Designing a nanobody against RNA 2',3'-cyclic phosphodiesterase

The target, RNA 2',3'-cyclic phosphodiesterase from Gammaproteobacteria: MTARLFFALVPPTELADDIVPRAARLGLGGRLETPSRLHLTLAFHGACDHKTVSRLMARGQAVRGAAFTLSIDRVGGFRRARSVWFGPERAPQRLHDLAGELAPDGVDPTSFTPHITVIRDCAPPTPRPLFPPLIWHVSHVALIESGRQGAPGAYRQLARWRLPDAPGA

The starting nanobody, numbered sequentially along the chain: QVQLQESGGGLVQAGGSLRLSCAASGTTVSDNSMGWYRQAPGKQREWVAGILSETLIAYADFVKGRFTISRDNAKNTVFLQMNSLKPEDTAVYYCNRLLDALNGIVDPWGKGTQVTVSS

Co-folded model of the target and the binder:
């Protein structure tokens, strides 16, 4: 009846295939993510009923703002989640604005920490640079259905919206 | 090659009903999130309804319970039942896969089917 939904940026295949070897070269334990599961979560909505799903579709279609470049230049992690991620040291304001447009009501906008989980079941390292950085030209937003909180069972893209090219980008 | 053929439009009085059909070839409607869109003259194409999965269906706010999207997997066809039609529903209606239906520029759309609602 309900579905677990979230908005995310999904790296293009070329970038996803670069990310996983970079994570492996860190020499950390844990379980590497597969390229097909890589994403940067913009907004998690959890279990959604029919009315909420319709509202999320409308929200995705109403997204404003142009495509932008994201520099993935930092390694970090979440100790409680036991995960390692790659992410931007300083995210562009457009990424924060996009996450805010898609967030559930009442979510603190300062709680958004943009990241791509690359290793699970791993104590995270001290944050440090990822060099050379991975460059991501962000051009689409996806609405994704989760297979029960990352259980084996795929993430499924339900819809995807193109961001228009930036003027003078 | 994906082809989408819309049908079932026509002229109807306000309050009337129409059932639109979208026959697909080169793709399987049950494997895709499918949707209906509409475009009135001088306006941008807008999303109307979607079947996102076997059990997950969504509608634009303006539908307000008047339309029902469905599919027949054996016929590889998506439907839009439109009831309580209003003059502002007048538009060309299109179907597409939701992952290919971008705001703005587009891979091939079908020709659409004209719906005209007279007062």
């Amino acid at each position: 009846m309900t579905a677990r939904l979230f908005f995310a940026l999904v790296p293009p295949t070329e970038l996803a295939d670069d990310i996983v070897p970079r994570a492996a070269r860190l020499g950390l334990g844990g379980r590497l993510e597969t390229p097909s599961r890589l994403h940067l979560t913009l907004a998690f909505h959890g279990a959604c009923d029919h009315k909420t799903v319709s509202r999320l579709m409308a929200r995705g279609q109403a997204v404003r703002g142009a495509a932008f470049t994201l520099s993935i230049d930092r390694v970090g992690g979440f100790r409680r989640a036991r995960s390692v991620w790659f992410g931007p040291e300083r995210a562009p304001q457009r990424l924060h604005d996009l996450a805010g447009e898609l967030a559930p009501d009442g979510v603190d906008p300062t709680s958004f920490t943009p990241h791509i989980t690359v290793i699970r079941d791993c104590a995270p390292p001290t944050p440090r640079p990822l060099f050379p950085p991975l460059i991501w030209h962000v051009s689409h937003v996806a609405l994704i259905e989760s297979g029960r909180q990352g259980a084996p069972g795929a993430y499924r893209q339900l819809a995807r919206w193109r961001l228009p090219d930036a003027p003078g980008a | 090659q994906v082809q989408l053929q819309e049908s079932g439009g026509g002229l109807v009085q306000a309050g009337g009903s129409l059932r639109l059909s979208c026959a697909a070839s080169g793709t399987t409607v049950s494997d895709n999130s499918m949707g209906w869109y509409r475009q009135a003259p001088g306006k941008q194409r807008e999303w109307v309804a979607g079947i996102l999965s076997e059990t997950l269906i969504a509608y634009a706010d303006f539908v307000k319970g008047r339309f029902t999207i469905s599919r027949d997997n054996a016929k590889n066809t998506v439907f839009l039942q439109m009831n309580s039609l209003k003059p502002e529903d007048t538009a060309v209606y299109y179907c597409n896969r939701l992952l290919d239906a971008l705001n703005g520029i587009v891979d091939p759309w079908g020709k659409g089917t004209q719906v005209t609602v007279s007062s």

None of these binders has been made or assayed, so all structures and binding effects are predictions.

How does S33G+L52T+I57G affect the starting design, our first template?

Result: Predicted binding is greatly reduced, and the variant cannot be placed reliably. In the template, Ser33 in CDR1 hydrogen-bonds to the backbone of target Leu158, while Leu52 in CDR2 rests against target Met57 and Leu158. Losing that hydroxyl and shortening the leucine may both weaken the grip. Binder Ile57 only grazes the target.

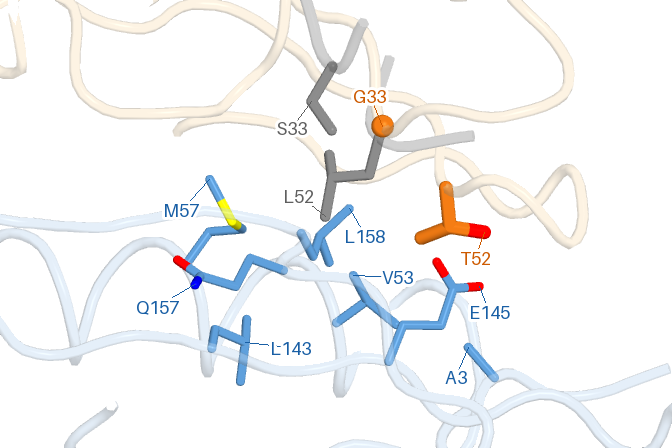
L52T and S33G near target Met57 and Leu158, with old side chains gray, new ones orange and target residues blue. Here and below, any dashes link polar atoms that lie close in one sampled model; the text goes by what most predictions agree on, which may be fewer bonds.

What does D31E+L52M+L102I do?

Result: The set is predicted to be tolerated, with no real gain, so the template stays. Binder Met52 keeps the leucine's packing and its backbone hydrogen bond to target Arg156, suggesting that another long hydrophobic side chain can serve here. Binder positions 31 and 102 go from marginal contact to nothing steady.

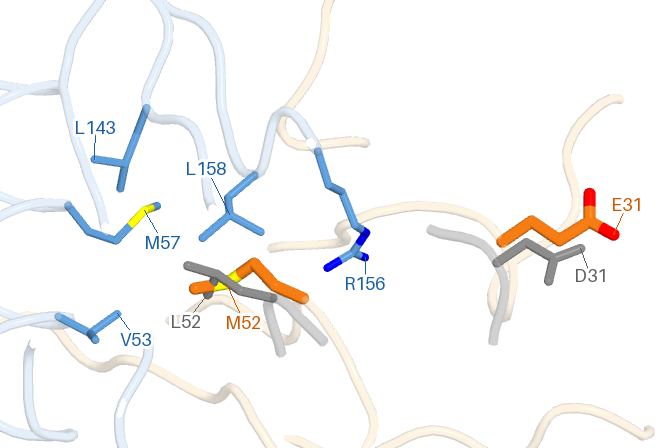
L52M and D31E with target Met57, Arg156 and Leu158.

What happens with L56F+A58G in CDR2?

Result: The variant ranks far lower, with no dependable binding geometry. The template's Leu56 contacts target Ala3, and its Ala58 sits against Val53 and Ser54 on a target helix. Phenylalanine may be too bulky, while glycine removes the methyl group facing that helix.

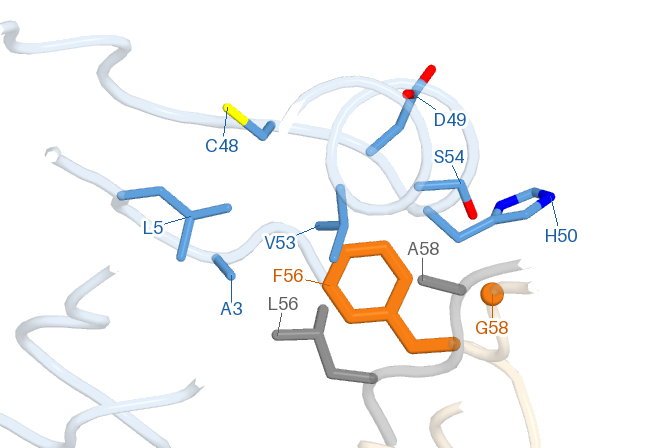
L56F and A58G with target Ala3, Val53 and Ser54.

How does S33P+L102I fare?

Result: Predicted binding is improved, and this becomes the template. Binder Pro33 trades serine's hydrogen bond for nonpolar contact with target Leu158, and its ring may stiffen CDR1. In CDR3, Ile102 leans on target Arg162, which leucine only brushed. Binder Leu52 loses its backbone bond to target Arg156. Since L102I brings no gain in the second round, proline is the likelier contributor, though it is never tried alone.

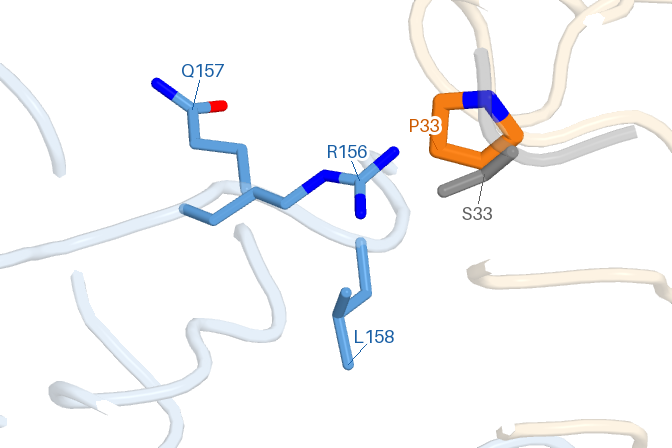
S33P beside target Arg156, Gln157 and Leu158.

Where does A58N+L99T rank?

Result: It ranks far lower, and its placement is uncertain. The template's Leu99 in CDR3 lies along Gln157, Ala159 and Arg160 of a target strand, hydrogen-bonding to the Arg160 backbone. Threonine may cover too little of this surface, and asparagine may crowd the target helix beside binder position 58.

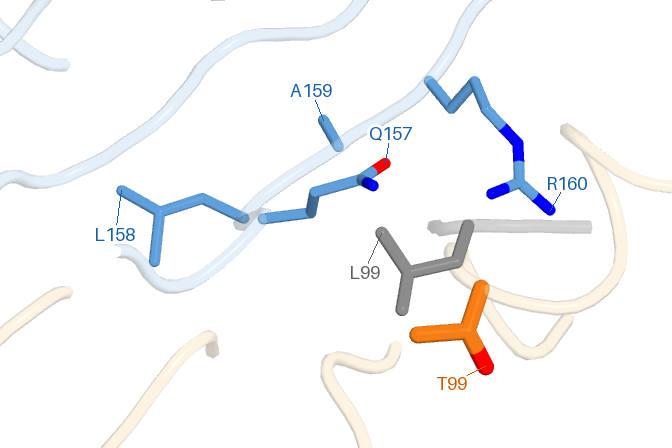
L99T laid onto the template's pose, with target Gln157, Ala159 and Arg160.

What is the effect of T55N+L99M?

Result: The pair is predicted to impair binding severely, leaving no trustworthy model of the complex. The template's Thr55 in CDR2 touches target Met1. Methionine preserves the hydrophobic character of binder Leu99, so either leucine's branched shape matters or asparagine suits position 55 poorly.

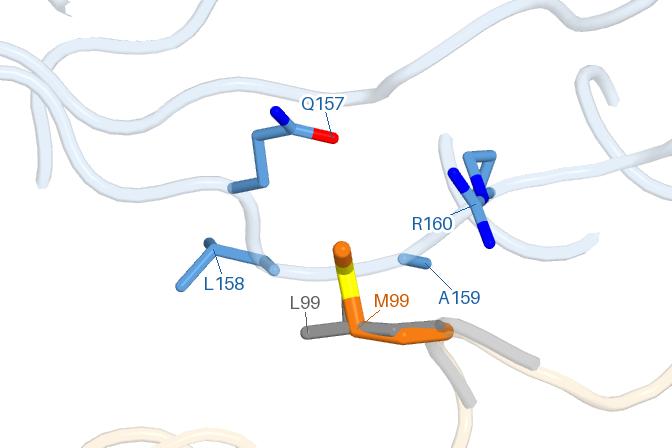
L99M beside target Gln157, Ala159 and Arg160.

What comes of L52V+T55Q+I102Y?

Result: This combination is predicted to bind far worse, and no clear arrangement emerges. The binder positions involved previously met target Met57 and Leu158 (52), Met1 (55) and Arg162 (102). Valine, like threonine earlier, may be too short at 52, but this round cannot separate the replacements.

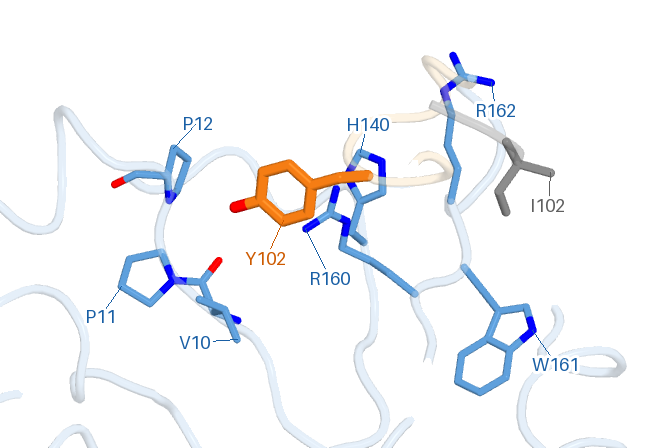
I102Y laid onto the template's pose, near target His140, Trp161 and Arg162.

How does I102Y+I105G compare with the template?

Result: It ranks higher and is carried forward. Where binder Ile102 rested only on target Arg162, Tyr102 packs against target Gln61 and Trp161, hydrogen-bonds to Gln61, and forms a backbone-to-backbone bond with Arg162. A ring with a polar tip seems well suited to linking the target's helix and strand. The binder's framework Trp47 gives up its contact with Gln61.

Binder position 105 has no steady contact before or after, though glycine could help CDR3 bend. Tyrosine is evidently acceptable, so the previous round's loss probably stems from L52V or T55Q, unless tyrosine needs Gly105.

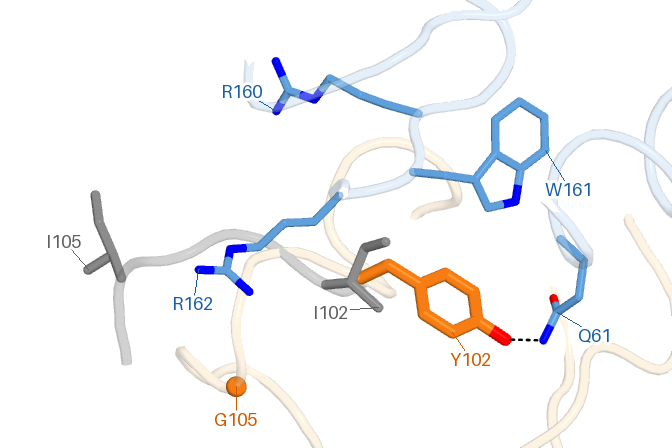
I102Y and I105G with target Gln61, Trp161 and Arg162.

What does the model make of S53T+L98Y?

Result: Predicted binding is sharply reduced, with no settled position on the target. The template's Leu98 in CDR3 packs against target Met57 and Ala159, and its backbone pairs with that of Arg160. Tyrosine may not fit between helix and strand. Binder Ser53 only skims target Glu145 and Arg156, making it the weaker suspect.

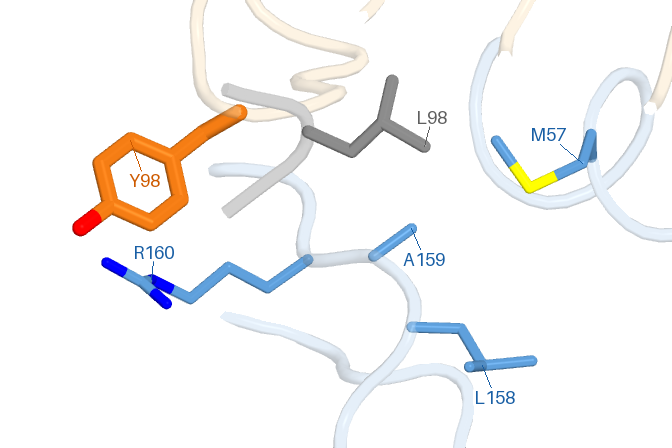
L98Y with target Met57, Ala159 and Arg160.

What follows from I57V+L99F?

Result: The pair is predicted to be very damaging. Binder position 57 remains peripheral. Phe99 touches target Gln157 and Arg160 but lacks leucine's contact with Ala159 and its hydrogen bond to the Arg160 backbone. Elsewhere, binder Leu52, Thr55 and Leu56 lose target Met57, Met1 and Ala3, respectively. They and their neighbors pick up other contacts, including Leu56 with target Val53, which suggests that the ring shifts the nanobody into a poorer fit.

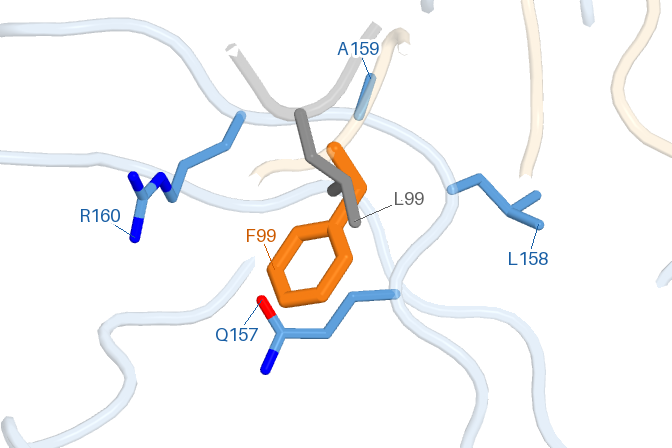
L99F beside target Gln157, Ala159 and Arg160.

How does T55D+V106K+D107P perform?

Result: The set is predicted to be advantageous and becomes the template. Binder Asp55 retains the contact with target Met1 and adds a salt bridge to target Arg148, which the neutral threonine, asparagine and glutamine cannot form. Binder Leu52 regains its backbone bond to target Arg156. Charge pairing is a plausible explanation, but CDR3 positions 106 and 107, without steady target contact in either version, could contribute through loop shape.

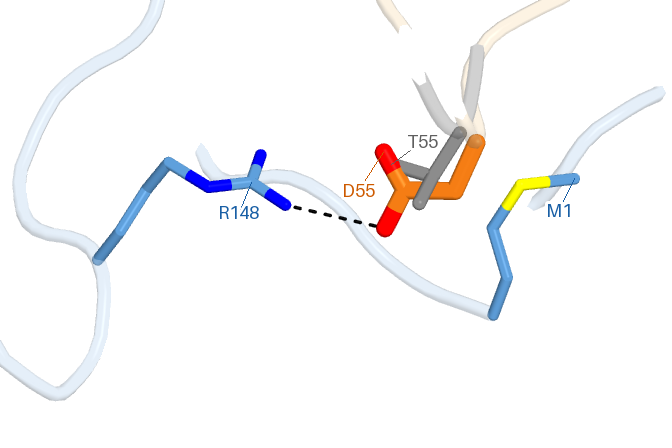
T55D with target Met1 and Arg148.

What does S30F+L98V change?

Result: The variant ranks far lower. Binder Val98 still touches target Ala159 but loses Met57 and the backbone pairing with Arg160, and binder Asp55 slips off target Met1. Valine appears too short to span helix and strand. Neither serine nor phenylalanine at binder position 30 engages the target steadily.

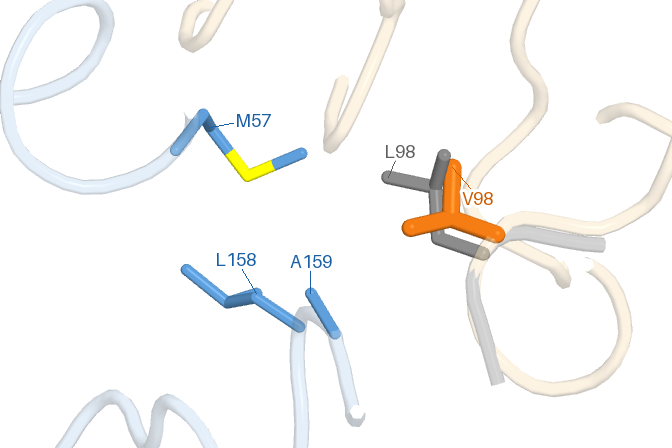
L98V with target Met57, Leu158 and Ala159.

What about A58S+L98W?

Result: Predicted binding is heavily reduced, and the model cannot say where the binder sits. Tryptophan may overfill the space that binder Leu98 occupies beside target Met57 and Ala159. Serine at binder position 58 also brings a hydroxyl toward target Val53, where a plain methyl may be preferable.

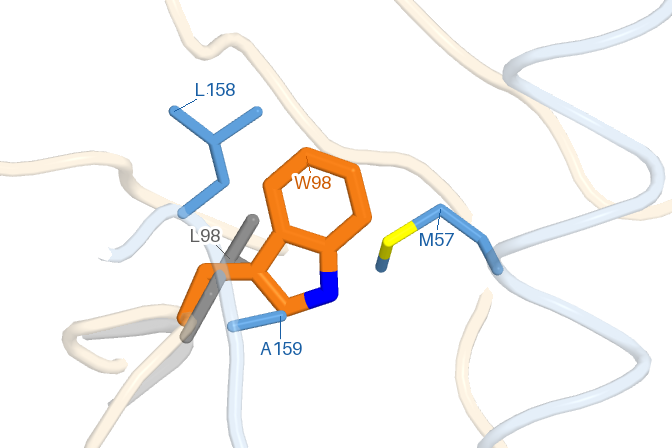
L98W laid onto the template's pose, with target Met57, Leu158 and Ala159.

Where does P33V+A58F land?

Result: It ranks far below the template and lacks a credible docked structure. The template's Pro33 nestles against target Arg156 and Leu158, and valine gives up its rigid ring. Phenylalanine is probably too large for the spot binder Ala58 fills beside target Val53 and Ser54.

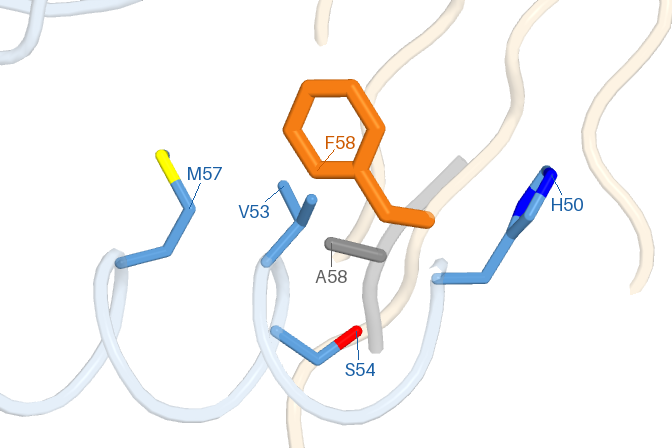
A58F with target Val53, Ser54 and Met57.

How is binding affected by P33H+L99D?

Result: The pair is predicted to impair binding greatly, and the binder's orientation is unresolved. Histidine may be too bulky beside target Leu158. Aspartate at binder position 99 might seem to complement target Arg160, but leucine's role there is packing and backbone bonding, which a short, charged side chain may disrupt.

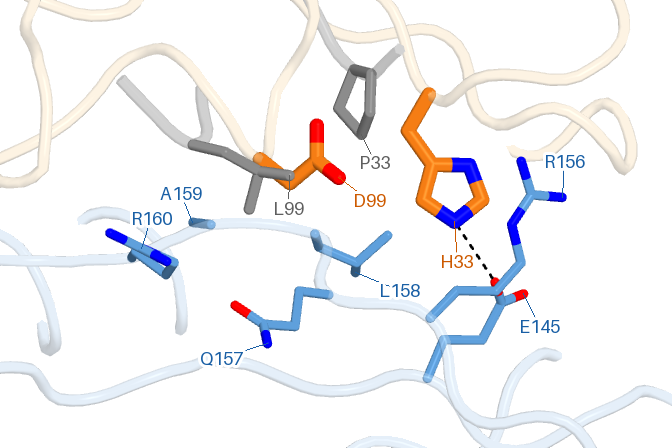
P33H and L99D with target Arg156, Leu158, Ala159 and Arg160.

What happens with L98Y+L99N?

Result: This variant is predicted to bind much worse, with no reliable structure for the complex. Both binder leucines contact target Ala159 and bond to the Arg160 backbone. A larger ring and a polar amide probably unsettle this anchor, in keeping with the other losses at these positions.

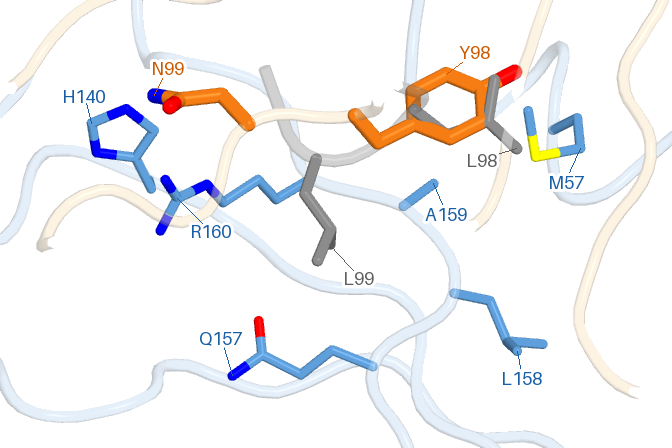
L98Y and L99N laid onto the template's pose, with target Met57, Gln157, Ala159 and Arg160.

The best design comes from the eleventh round and carries S33P+T55D+L102Y+I105G+V106K+D107P. It ranks far higher than the start, and its interface is predicted with confidence.

Its sequence: QVQLQESGGGLVQAGGSLRLSCAASGTTVSDNPMGWYRQAPGKQREWVAGILSEDLIAYADFVKGRFTISRDNAKNTVFLQMNSLKPEDTAVYYCNRLLDAYNGGKPPWGKGTQVTVSS

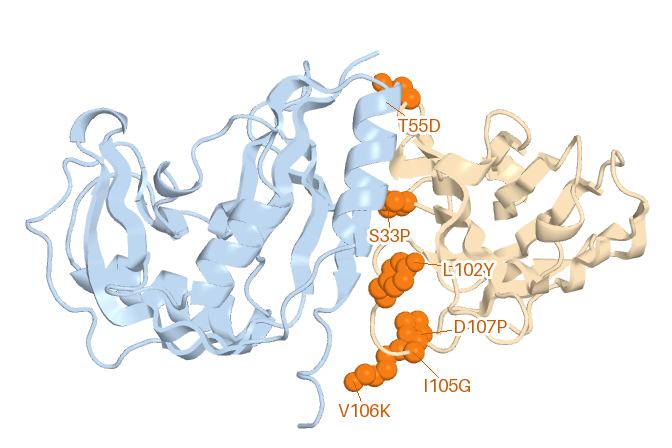
The final complex, with the target pale blue, the binder pale orange and side chains that differ from the start as orange spheres.

What does this target want from a binder? The predictions favor a CDR3 that follows the target strand from Gln157 to Arg162, combining backbone hydrogen bonds with close packing. Binder positions 98 and 99 do best as leucines, and Tyr102 extends the interface to target Gln61 and Trp161. Binder Asn103 adds a hydrogen bond to target His140.

In CDR1 and CDR2, the predictions favor compact Pro33 against target Leu158, leucine or methionine at 52 over target Met57 and Leu158, acidic Asp55 opposite target Arg148, and small Ala58 against the helix. Binder Trp47, Leu56 and the Tyr59 backbone complete the contact, at target Met57, Met1 and Ala3, and Ser54, respectively.

The predictions argue against shortening binder residue 52, putting glycine, valine or histidine at 33, or replacing Ala58, Leu98 or Leu99, whether with larger, smaller or more polar residues. Because replacements always come in groups, these preferences are inferred from recurring patterns.